The starting design was an antibody Fv against a glyoxalase-like domain protein from Alphaproteobacteria. All structures were computed, and every statement about binding came from a prediction of interface quality rather than a measurement.

Target sequence: MTFAPQHPVVWTEIPVTDLAAGRRFYESVFQWAMAPQSGPPNDFVFFTPPSADEGIGGHIYPGTPAQDGGPTIHLQVPGTLEDAVDRVWNAGGKVLDMPPVTIPAGRFVYALDPDGNSIGLFEPKQGG

Starting design: VH: EVQLQESGPSLVKPSQTLSLTCSVTGDSDTDAPWNWIRKFPGNKLEYMGYITDDGHTNYNPSLKSRISITRDTSKNQYYLQLNSVTTEDTATYYCARNSDKAAMGYWGQGTTLTVSS VL: DVLMTQTPLSLPVSLGDQASISCRSSQSLGSSSAFTRLEWYLQKPGQSPKLLIYKISKRASGVPDRFSGSGSGTDFTLKISRVEAEDLGVYYCFQATVKSNTFGAGTKLELK

Here is the predicted structure of the unmutated complex.
């Protein structure tokens, strides 16, 4: 027997060294409306879909980034990949030297946030 | 429209700290780095470093031990400090802000600073 | 550190000439023009530097189409199809990679 969930990934957590700075990076690049929450064991800043039925969210938290040695989390960008890359550069991130990778679902490049977390910038296929 | 103006002393003595201010008007909603650049006598440009709106800095390695770039977002001001100056630091200093294309699209007028005893 | 070598350092021209300025980097600046931060700046006498070209070949707002940028890898060129008096000044190439941000030494475009 196999288990085939609709969403094998259900939540993601991104460690940042400074929560306010991390929030500004992800809001700037992805144009999210992130939501801070205080609480044990620490403070968090959430990014969630408009409703639970429409996608998968996560949060950033105060932690120790893997410095380009951890998982790569692909995140949907608004607009074009080219504009998102400019927002990464302007927000203090880095974009890896590569041409965009095209797949049936869209196209992407790899980047690093300012803490060195590995992320993907994903532009979905238009009309798909 | 974004406008930038550098200000500070025109003369600094050797071994002192150079301190310059970049004042900004007509700011935009787009987060972008604030850059410092200097032009030496003889027209050579040197990129000095930047600060992002959320406080991340990036410095030219040749200046790393002497440079500090800071900001006061409540005043829309950005500051350059360069410690232990010598006559080699005599230059025209510019601040510049990136456009949404991640290139330095907005420049101040520049301010000439002379290091002399 | 990425070294940017500009040639020539001085380029005397007559008005109406085509001008070509070369910039060579000590290492590849990228594999895709859309994501290569190679820029050209002009500084006219008494003025601040002004962005002309970004991402190798894209003209900044208000820059005439007589300016064109090209290149890839380590070799980049700025061309002016017909030099006008307002084009005189010092041209700088600039690169921003994950490692560093550096200017070329400049090319002075001047009348013969």
């Amino acid at each position: 027997m196999t288990f085939a969930p609709q969403h094998p990934v259900v939540w993601t957590e991104i460690p940042v060294t400074d929560l306010a700075a991390g929030r500004r990076f992800y809001e700037s690049v992805f144009q999210w409306a992130m939501a801070p929450q205080s609480g044990p064991p620490n403070d968090f800043v959430f990014f969630t879909p408009p409703s639970a039925d429409e996608g998968i969210g996560g949060h950033i938290y105060p932690g120790t980034p893997a410095q380009d040695g951890g998982p790569t989390i692909h995140l949907q960008v608004p607009g074009t990949l080219e504009d998102a890359v400019d927002r990464v550069w302007n927000a203090g991130g880095k974009v890896l030297d590569m041409p965009p990778v095209t797949i049936p679902a869209g196209r992407f490049v790899y980047a690093l946030d300012p803490d060195g977390n590995s992320i993907g910038l994903f532009e979905p296929k238009q009309g798909g | 429209e974004v406008q930038l103006q550098e200000s500070g002393p025109s003369l600094v003595k050797p071994s002192q700290t150079l301190s310059l201010t970049c004042s900004v008007t007509g700011d935009s909603d787009t987060d972008a780095p604030w850059n410092w650049i200097r032009k030496f006598p003889g027209n050579k440009l040197e990129y000095m470093g930047y600060i992002t709106d959320d406080g991340h800095t990036n410095y030219n390695p040749s200046l790393k031990s002497r440079i500090s770039i800071t900001r006061d977002t409540s005043k829309n001001q950005y500051y350059l400090q360069l410690n232990s100056v010598t006559t080699e630091d005599t230059a025209t200093y510019y601040c510049a802000r990136n456009s949404d294309k991640a290139a330095m699209g907005y420049w101040g007028q520049g301010t000439t600073l002379t290091v002399s005893s | 550190d990425v070294l940017m070598t500009q040639t020539p350092l001085s380029l005397p021209v007559s008005l109406g000439d085509q001008a070509s300025i070369s910039c060579r980097s000590s290492q590849s600046l990228g594999s895709s023009s859309a994501f290569t931060r190679l820029e050209w700046y002009l500084q006219k006498p008494g003025q601040s530097p002004k962005l002309l070209i970004y991402k190798i070949s894209k003209r900044a707002s208000g820059v005439p189409d007589r300016f064109s940028g090209s290149g890839s890898g380590t070799d980049f060129t700025l061309k002016i199809s017909r030099v006008e008096a307002e084009d005189l000044g010092v041209y700088y190439c600039f690169q921003a990679t994950v490692k560093s941000n550096t200017f070329g030494a400049g090319t002075k475009l001047e009348l013969k």

Numbering runs sequentially along each chain, and binder residues are marked VH or VL. The Fv sat across two target helices and nearby loops. VH N98 and the VH S99 backbone hydrogen-bonded to target N90, with VH A32 and P33 alongside. VL K55 formed a salt bridge with target D86, VL R37 lay against target W89, and VL F35 covered target L81, E82, V85 and P100. VH D31, D54 and H56 reached target S28, A21/R24 and P114, respectively.

## Trial 1

VH D31E+P33G+D100T was predicted to be damaging. The longer VH E31 reached target A91, but VH G33 only grazed target N90, where proline had rested, and VH T100 stayed peripheral. Replacing a rigid ring with glycine may have loosened CDR-H1, although no substitution was isolated.

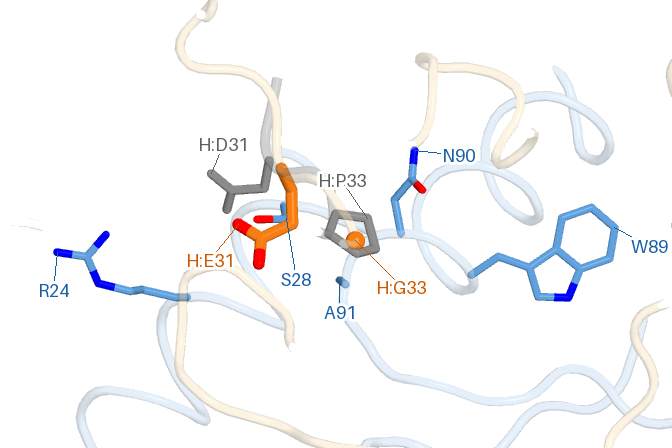
VH D31E and P33G near target S28, N90 and A91, with old side chains gray, new ones orange and target residues blue. These views use one predicted model apiece and draw its polar contacts as dashes; the discussion ignores those that don't recur across predictions.

## Trial 2

With VH K101R + VL S31I+R37I, predicted affinity decreased sharply. No reliable binding pose emerged. VH K101 and VL S31 had been marginal to the interface, whereas VL R37 had leaned on target W89, making its replacement a plausible but unproven cause.

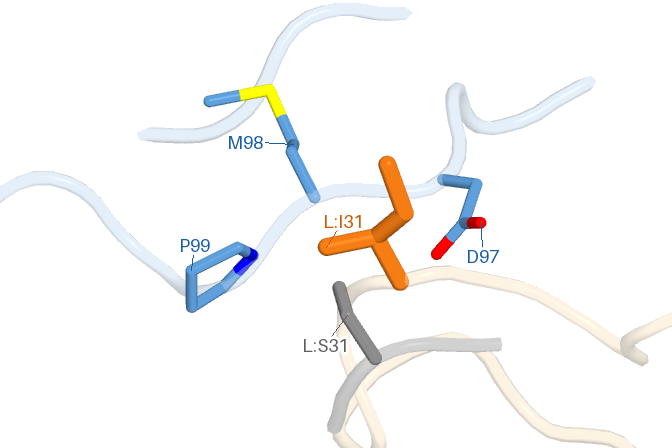
VL S31I near target D97, M98 and P99, with the variant laid onto the earlier pose.

## Trial 3

VH A32S+P33Q + VL G30L was predicted to be tolerated, with little net change. VH Q33 stayed against target N90 and hydrogen-bonded to the target W89 backbone, while VH S32 loosened its contact with N90. VL L30 gained a backbone hydrogen bond to target D97. These new bonds brought no overall advantage, and the starting design remained the current lead.

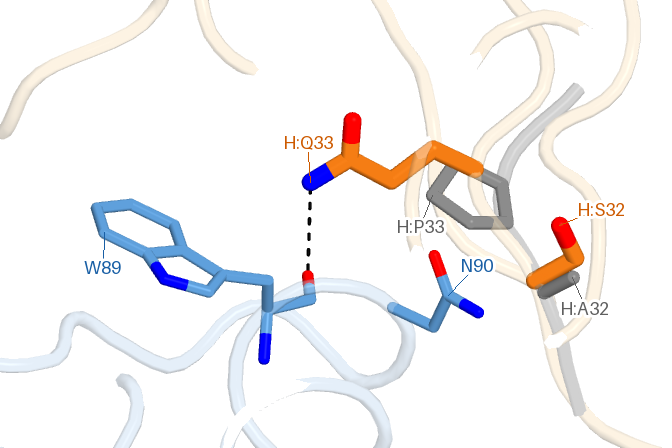
VH P33Q and A32S beside target W89 and N90.

## Trial 4

VL R37T alone was expected to hurt badly. The model could no longer place the Fv with confidence. Arginine offers a long chain and a flat, charged tip that suit an indole ring such as that of target W89; threonine probably lacked both the reach and the chemistry.

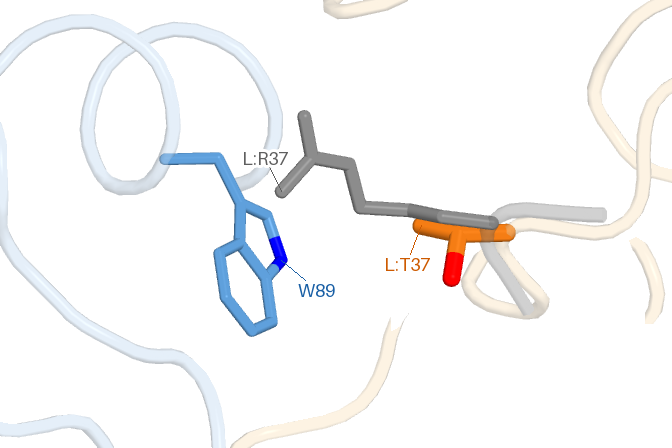
VL R37T beside target W89.

## Trial 5

VH P33L + VL F35L+K55T was predicted to be severely damaging. The pose became uncertain, leaving no new contacts to interpret. The substitutions altered the residues facing target N90 and the V85/P100 patch, and removed the lysine paired with target D86. Their separate costs could not be resolved.

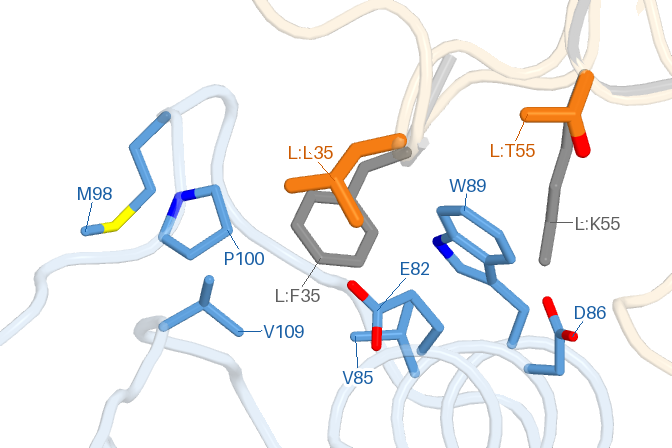
VL F35L and K55T near target V85, D86 and P100, with the variant laid onto the earlier pose.

## Trial 6

Predicted affinity increased with VH H56F + VL F35L+A96R. VH F56 kept target P114 and added A21, a nonpolar pair suited to a phenyl ring. VL L35 gave up target L81 but retained E82, V85 and P100. VL R96 reached target W89, which alanine had not. Salt bridges also appeared between VL R37 and target D86, and between VH D54 and target R24. The credit belonged to the set, which became the current lead.

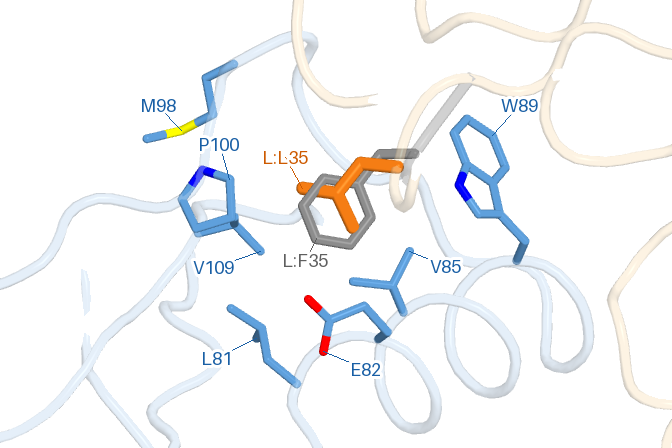
VL F35L among target L81, E82, V85 and P100.

## Trial 7

VL S32G left predicted affinity essentially unchanged. Serine had only brushed target P99 and P100, and glycine made no lasting contact, suggesting that this side chain contributed little. The substitution was not kept.

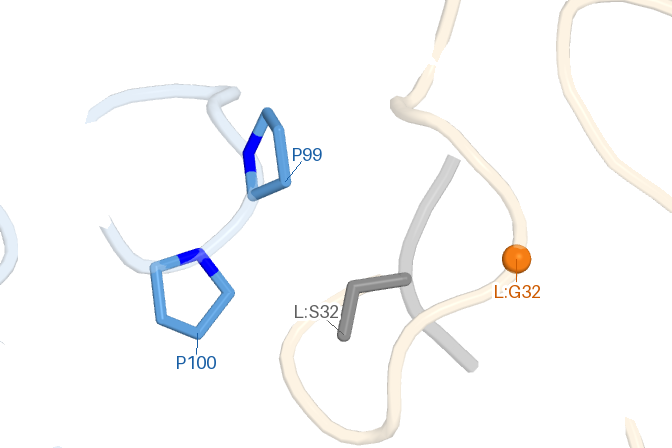
VL S32G near target P99 and P100.

## Trial 8

For VH S99F, the predicted damage was large. Phenylalanine made no stable contact, and the hydrogen bonds to target N90 from both the VH 99 backbone and neighboring VH N98 disappeared. The bulky ring probably displaced CDR-H3, illustrating how a side chain can matter even when the backbone makes the bond.

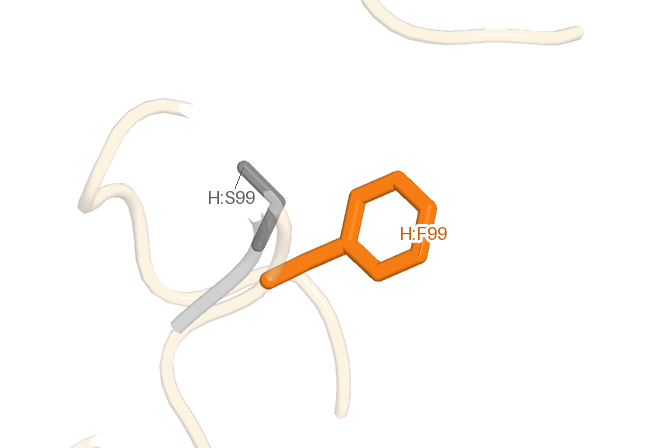
VH S99F, with no target residue close enough to be drawn.

## Trial 9

VL L35M was predicted to be tolerated, without a clear gain. Flexible methionine recovered target L81 and kept E82, V85 and P100, while VL R37 lost some close contact with target D86. This largely hydrophobic patch seemed to accept either side chain, and the current lead kept leucine.

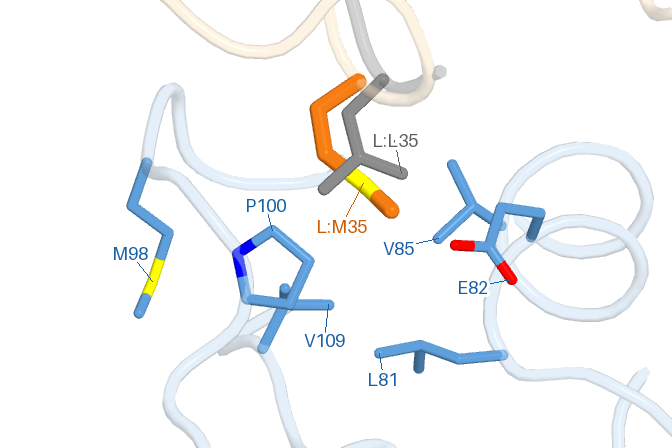
VL L35M among target L81, E82, V85 and P100.

## Trial 10

VH Y50E+S99L + VL A34I produced a steep decrease in predicted affinity. VH E50 lost the contact tyrosine had made with target G92, and VH L99 lost the backbone hydrogen bond to target N90. VL I34 added target P100, and VH K101 paired with target D83, without compensating. The loss at N90 echoed trial 8, though VH Y50E may also have contributed.

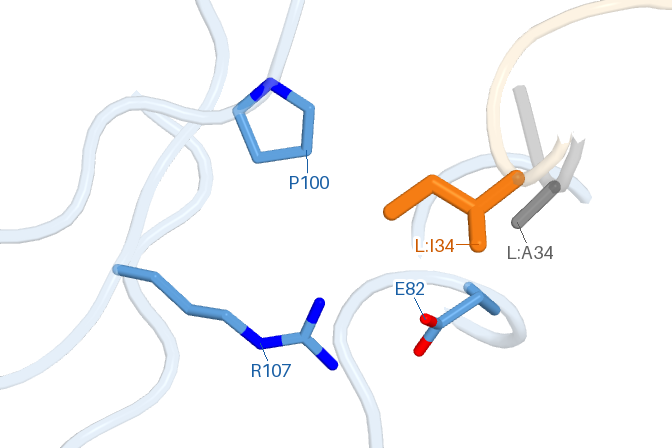
VL A34I near target E82, P100 and R107.

## Trial 11

VL S31R+R37H+R96G was expected to hurt greatly. No dependable pose was found. VL S31 had hardly touched the target, but the other substitutions removed both arginines lying against target W89, including the one paired with D86. Histidine is shorter and mostly uncharged, and glycine has no side chain, so neither was a likely stand-in.

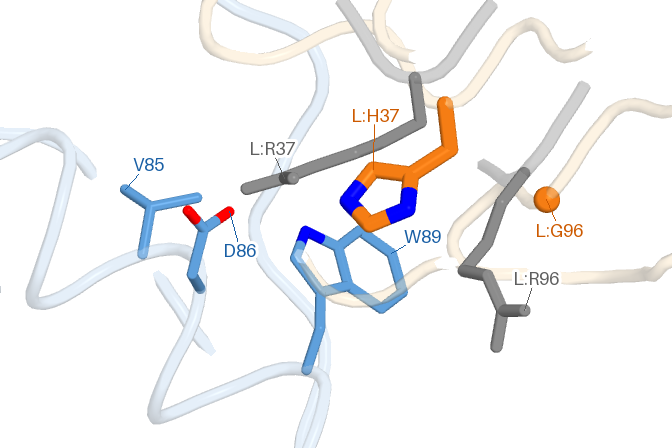
VL R37H and R96G near target V85, D86 and W89.

## Trial 12

VH D54A was predicted to be advantageous. Alanine stayed against target A21 and R24 but gave up the salt bridge to R24, which VH D31 now made instead. VH A102 also regained contact with target D86. A methyl group may have fitted this spot at less cost than a partly buried carboxylate, while another acid served the arginine. This variant became the current lead.

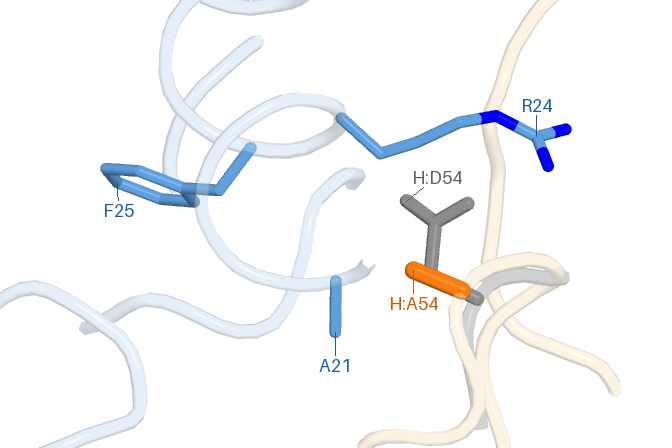
VH D54A beside target A21, R24 and F25.

## Trial 13

Predicted affinity decreased substantially with VH Y50N+D53Y+A54L. VH N50 lost target G92. VH Y53 traded aspartate's salt bridge with target R24 for a hydrogen bond to S28 and contact with A91, while VH L54 shifted from target A21 toward F25. VH D31 lost its hydrogen bond to target S28. Together, the changes seemed to disturb how CDR-H2 met this helix.

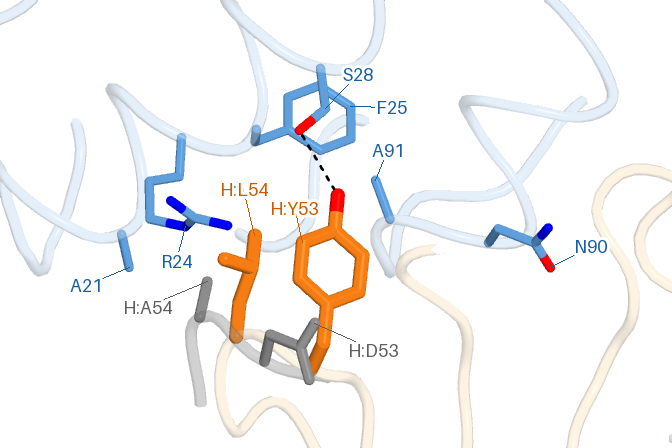
VH A54L and D53Y near target A21, R24, F25, S28 and A91.

## Trial 14

VH P33W was predicted to be strongly damaging. Tryptophan met target W89 but abandoned N90, and VH A102 lost target D86. Since glutamine had kept the N90 contact and been tolerated alongside other substitutions, the likely problem was the bulky indole rather than the loss of proline itself.

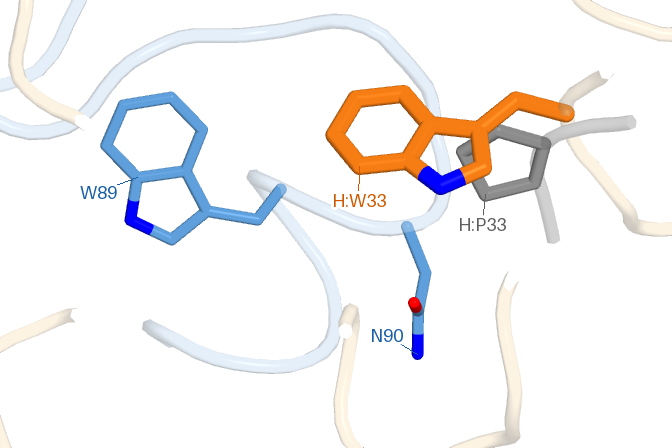
VH P33W beside target W89 and N90.

## Trial 15

VH A32V was expected neither to help nor to hurt appreciably. Valine, like alanine in the current lead, only skimmed target N90. The VH D31 hydrogen bond to target S28 and the VH A102 contact with target D86 lapsed, suggesting that neither was essential. Alanine was retained.

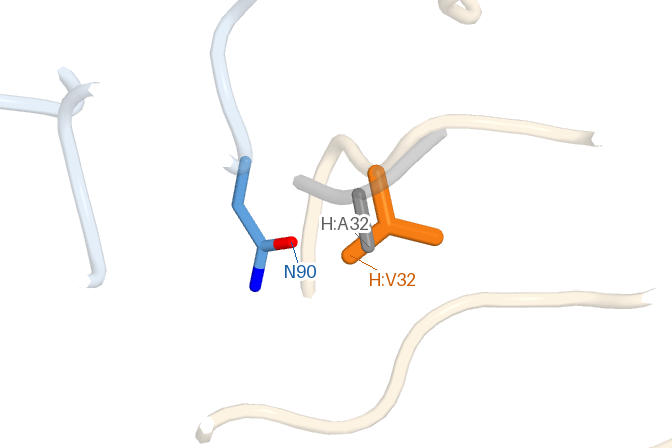
VH A32V near target N90.

## Trial 16

VH A54D+F56R+S99N decreased predicted affinity. VH D54 still touched target A21 and R24, VH R56 kept target A21 and P114 while adding a salt bridge to D115, and VH N99 preserved the backbone hydrogen bond to target N90. The contacts did not explain the decline, although reversing the substitution from trial 12 plausibly contributed.

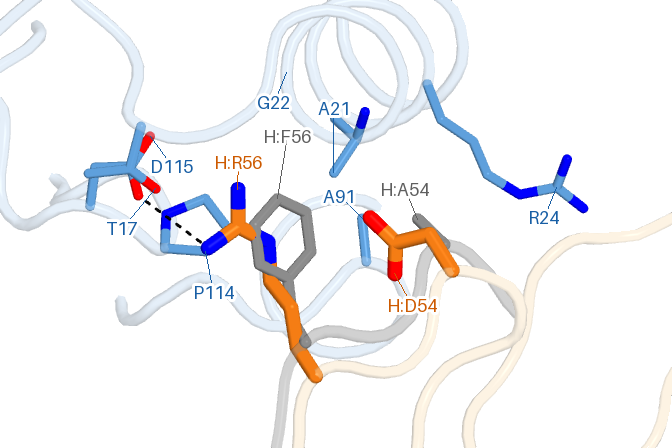
VH F56R and A54D near target A21, R24, P114 and D115.

## Trial 17

VH A54M+D100Y + VL A34E was predicted to be highly damaging. VH M54 extended to target A20, VH Y100 lost aspartate's faint contacts with target D86 and N90, and VH A102 came away from D86. VL E34 sat against target E82, so repulsion between the acids was possible, but no single cause was isolated.

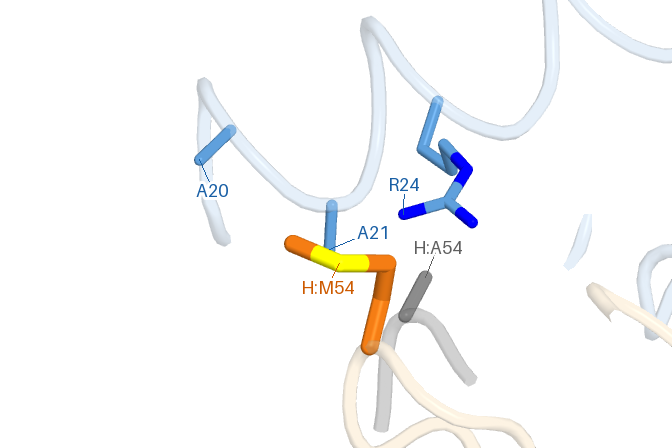
VH A54M beside target A20, A21 and R24.

## Final design

The best design came from trial 12 and carried VH D54A+H56F + VL F35L+A96R. Its predicted affinity was far higher than that of the starting design, and its interface was modelled with confidence.

Final sequence: VH: EVQLQESGPSLVKPSQTLSLTCSVTGDSDTDAPWNWIRKFPGNKLEYMGYITDAGFTNYNPSLKSRISITRDTSKNQYYLQLNSVTTEDTATYYCARNSDKAAMGYWGQGTTLTVSS VL: DVLMTQTPLSLPVSLGDQASISCRSSQSLGSSSALTRLEWYLQKPGQSPKLLIYKISKRASGVPDRFSGSGSGTDFTLKISRVEAEDLGVYYCFQRTVKSNTFGAGTKLELK

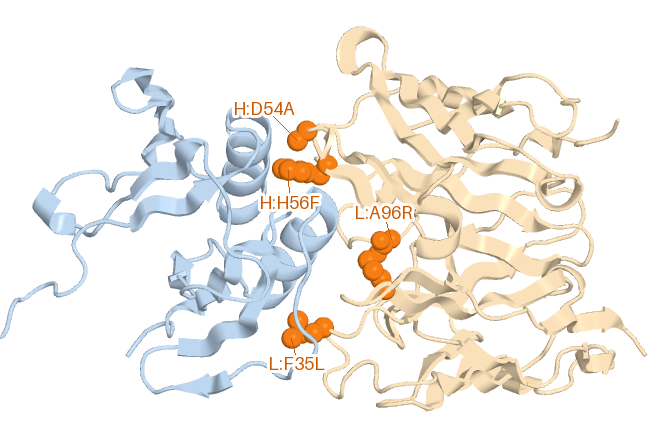
The whole final complex, with the target pale blue, the binder pale orange and side chains that differ from the start as orange spheres.

## What this target wants

The predictions favored a firm hold on the helix bearing target D86, W89 and N90. VL R37 served both D86 and W89, and no variant replacing it kept a reliable pose. VL K55 added positive charge at D86 and VL R96 added contact with W89, though neither was tested alone. Target N90 favored hydrogen bonds from VH N98 and the backbone of a small, polar VH S99, with proline or possibly glutamine at VH 33.

Around this center, the favored arrangement placed acidic VH D31 and D53 at target R24, a small nonpolar residue at VH 54, phenylalanine at VH 56 against target A21 and P114, and tyrosine at VH 50 over target G92. Leucine or methionine at VL 35 suited target V85 and P100.

The predictions argued against shortening VL R37, putting large aromatics at VH 33 or VH 99, or restoring the acid at VH 54. On weaker evidence, they also disfavored replacing VH Y50, enlarging VH 54, or placing an acid beside target E82. Extra contacts seldom improved predicted affinity when they came at the expense of existing ones at N90.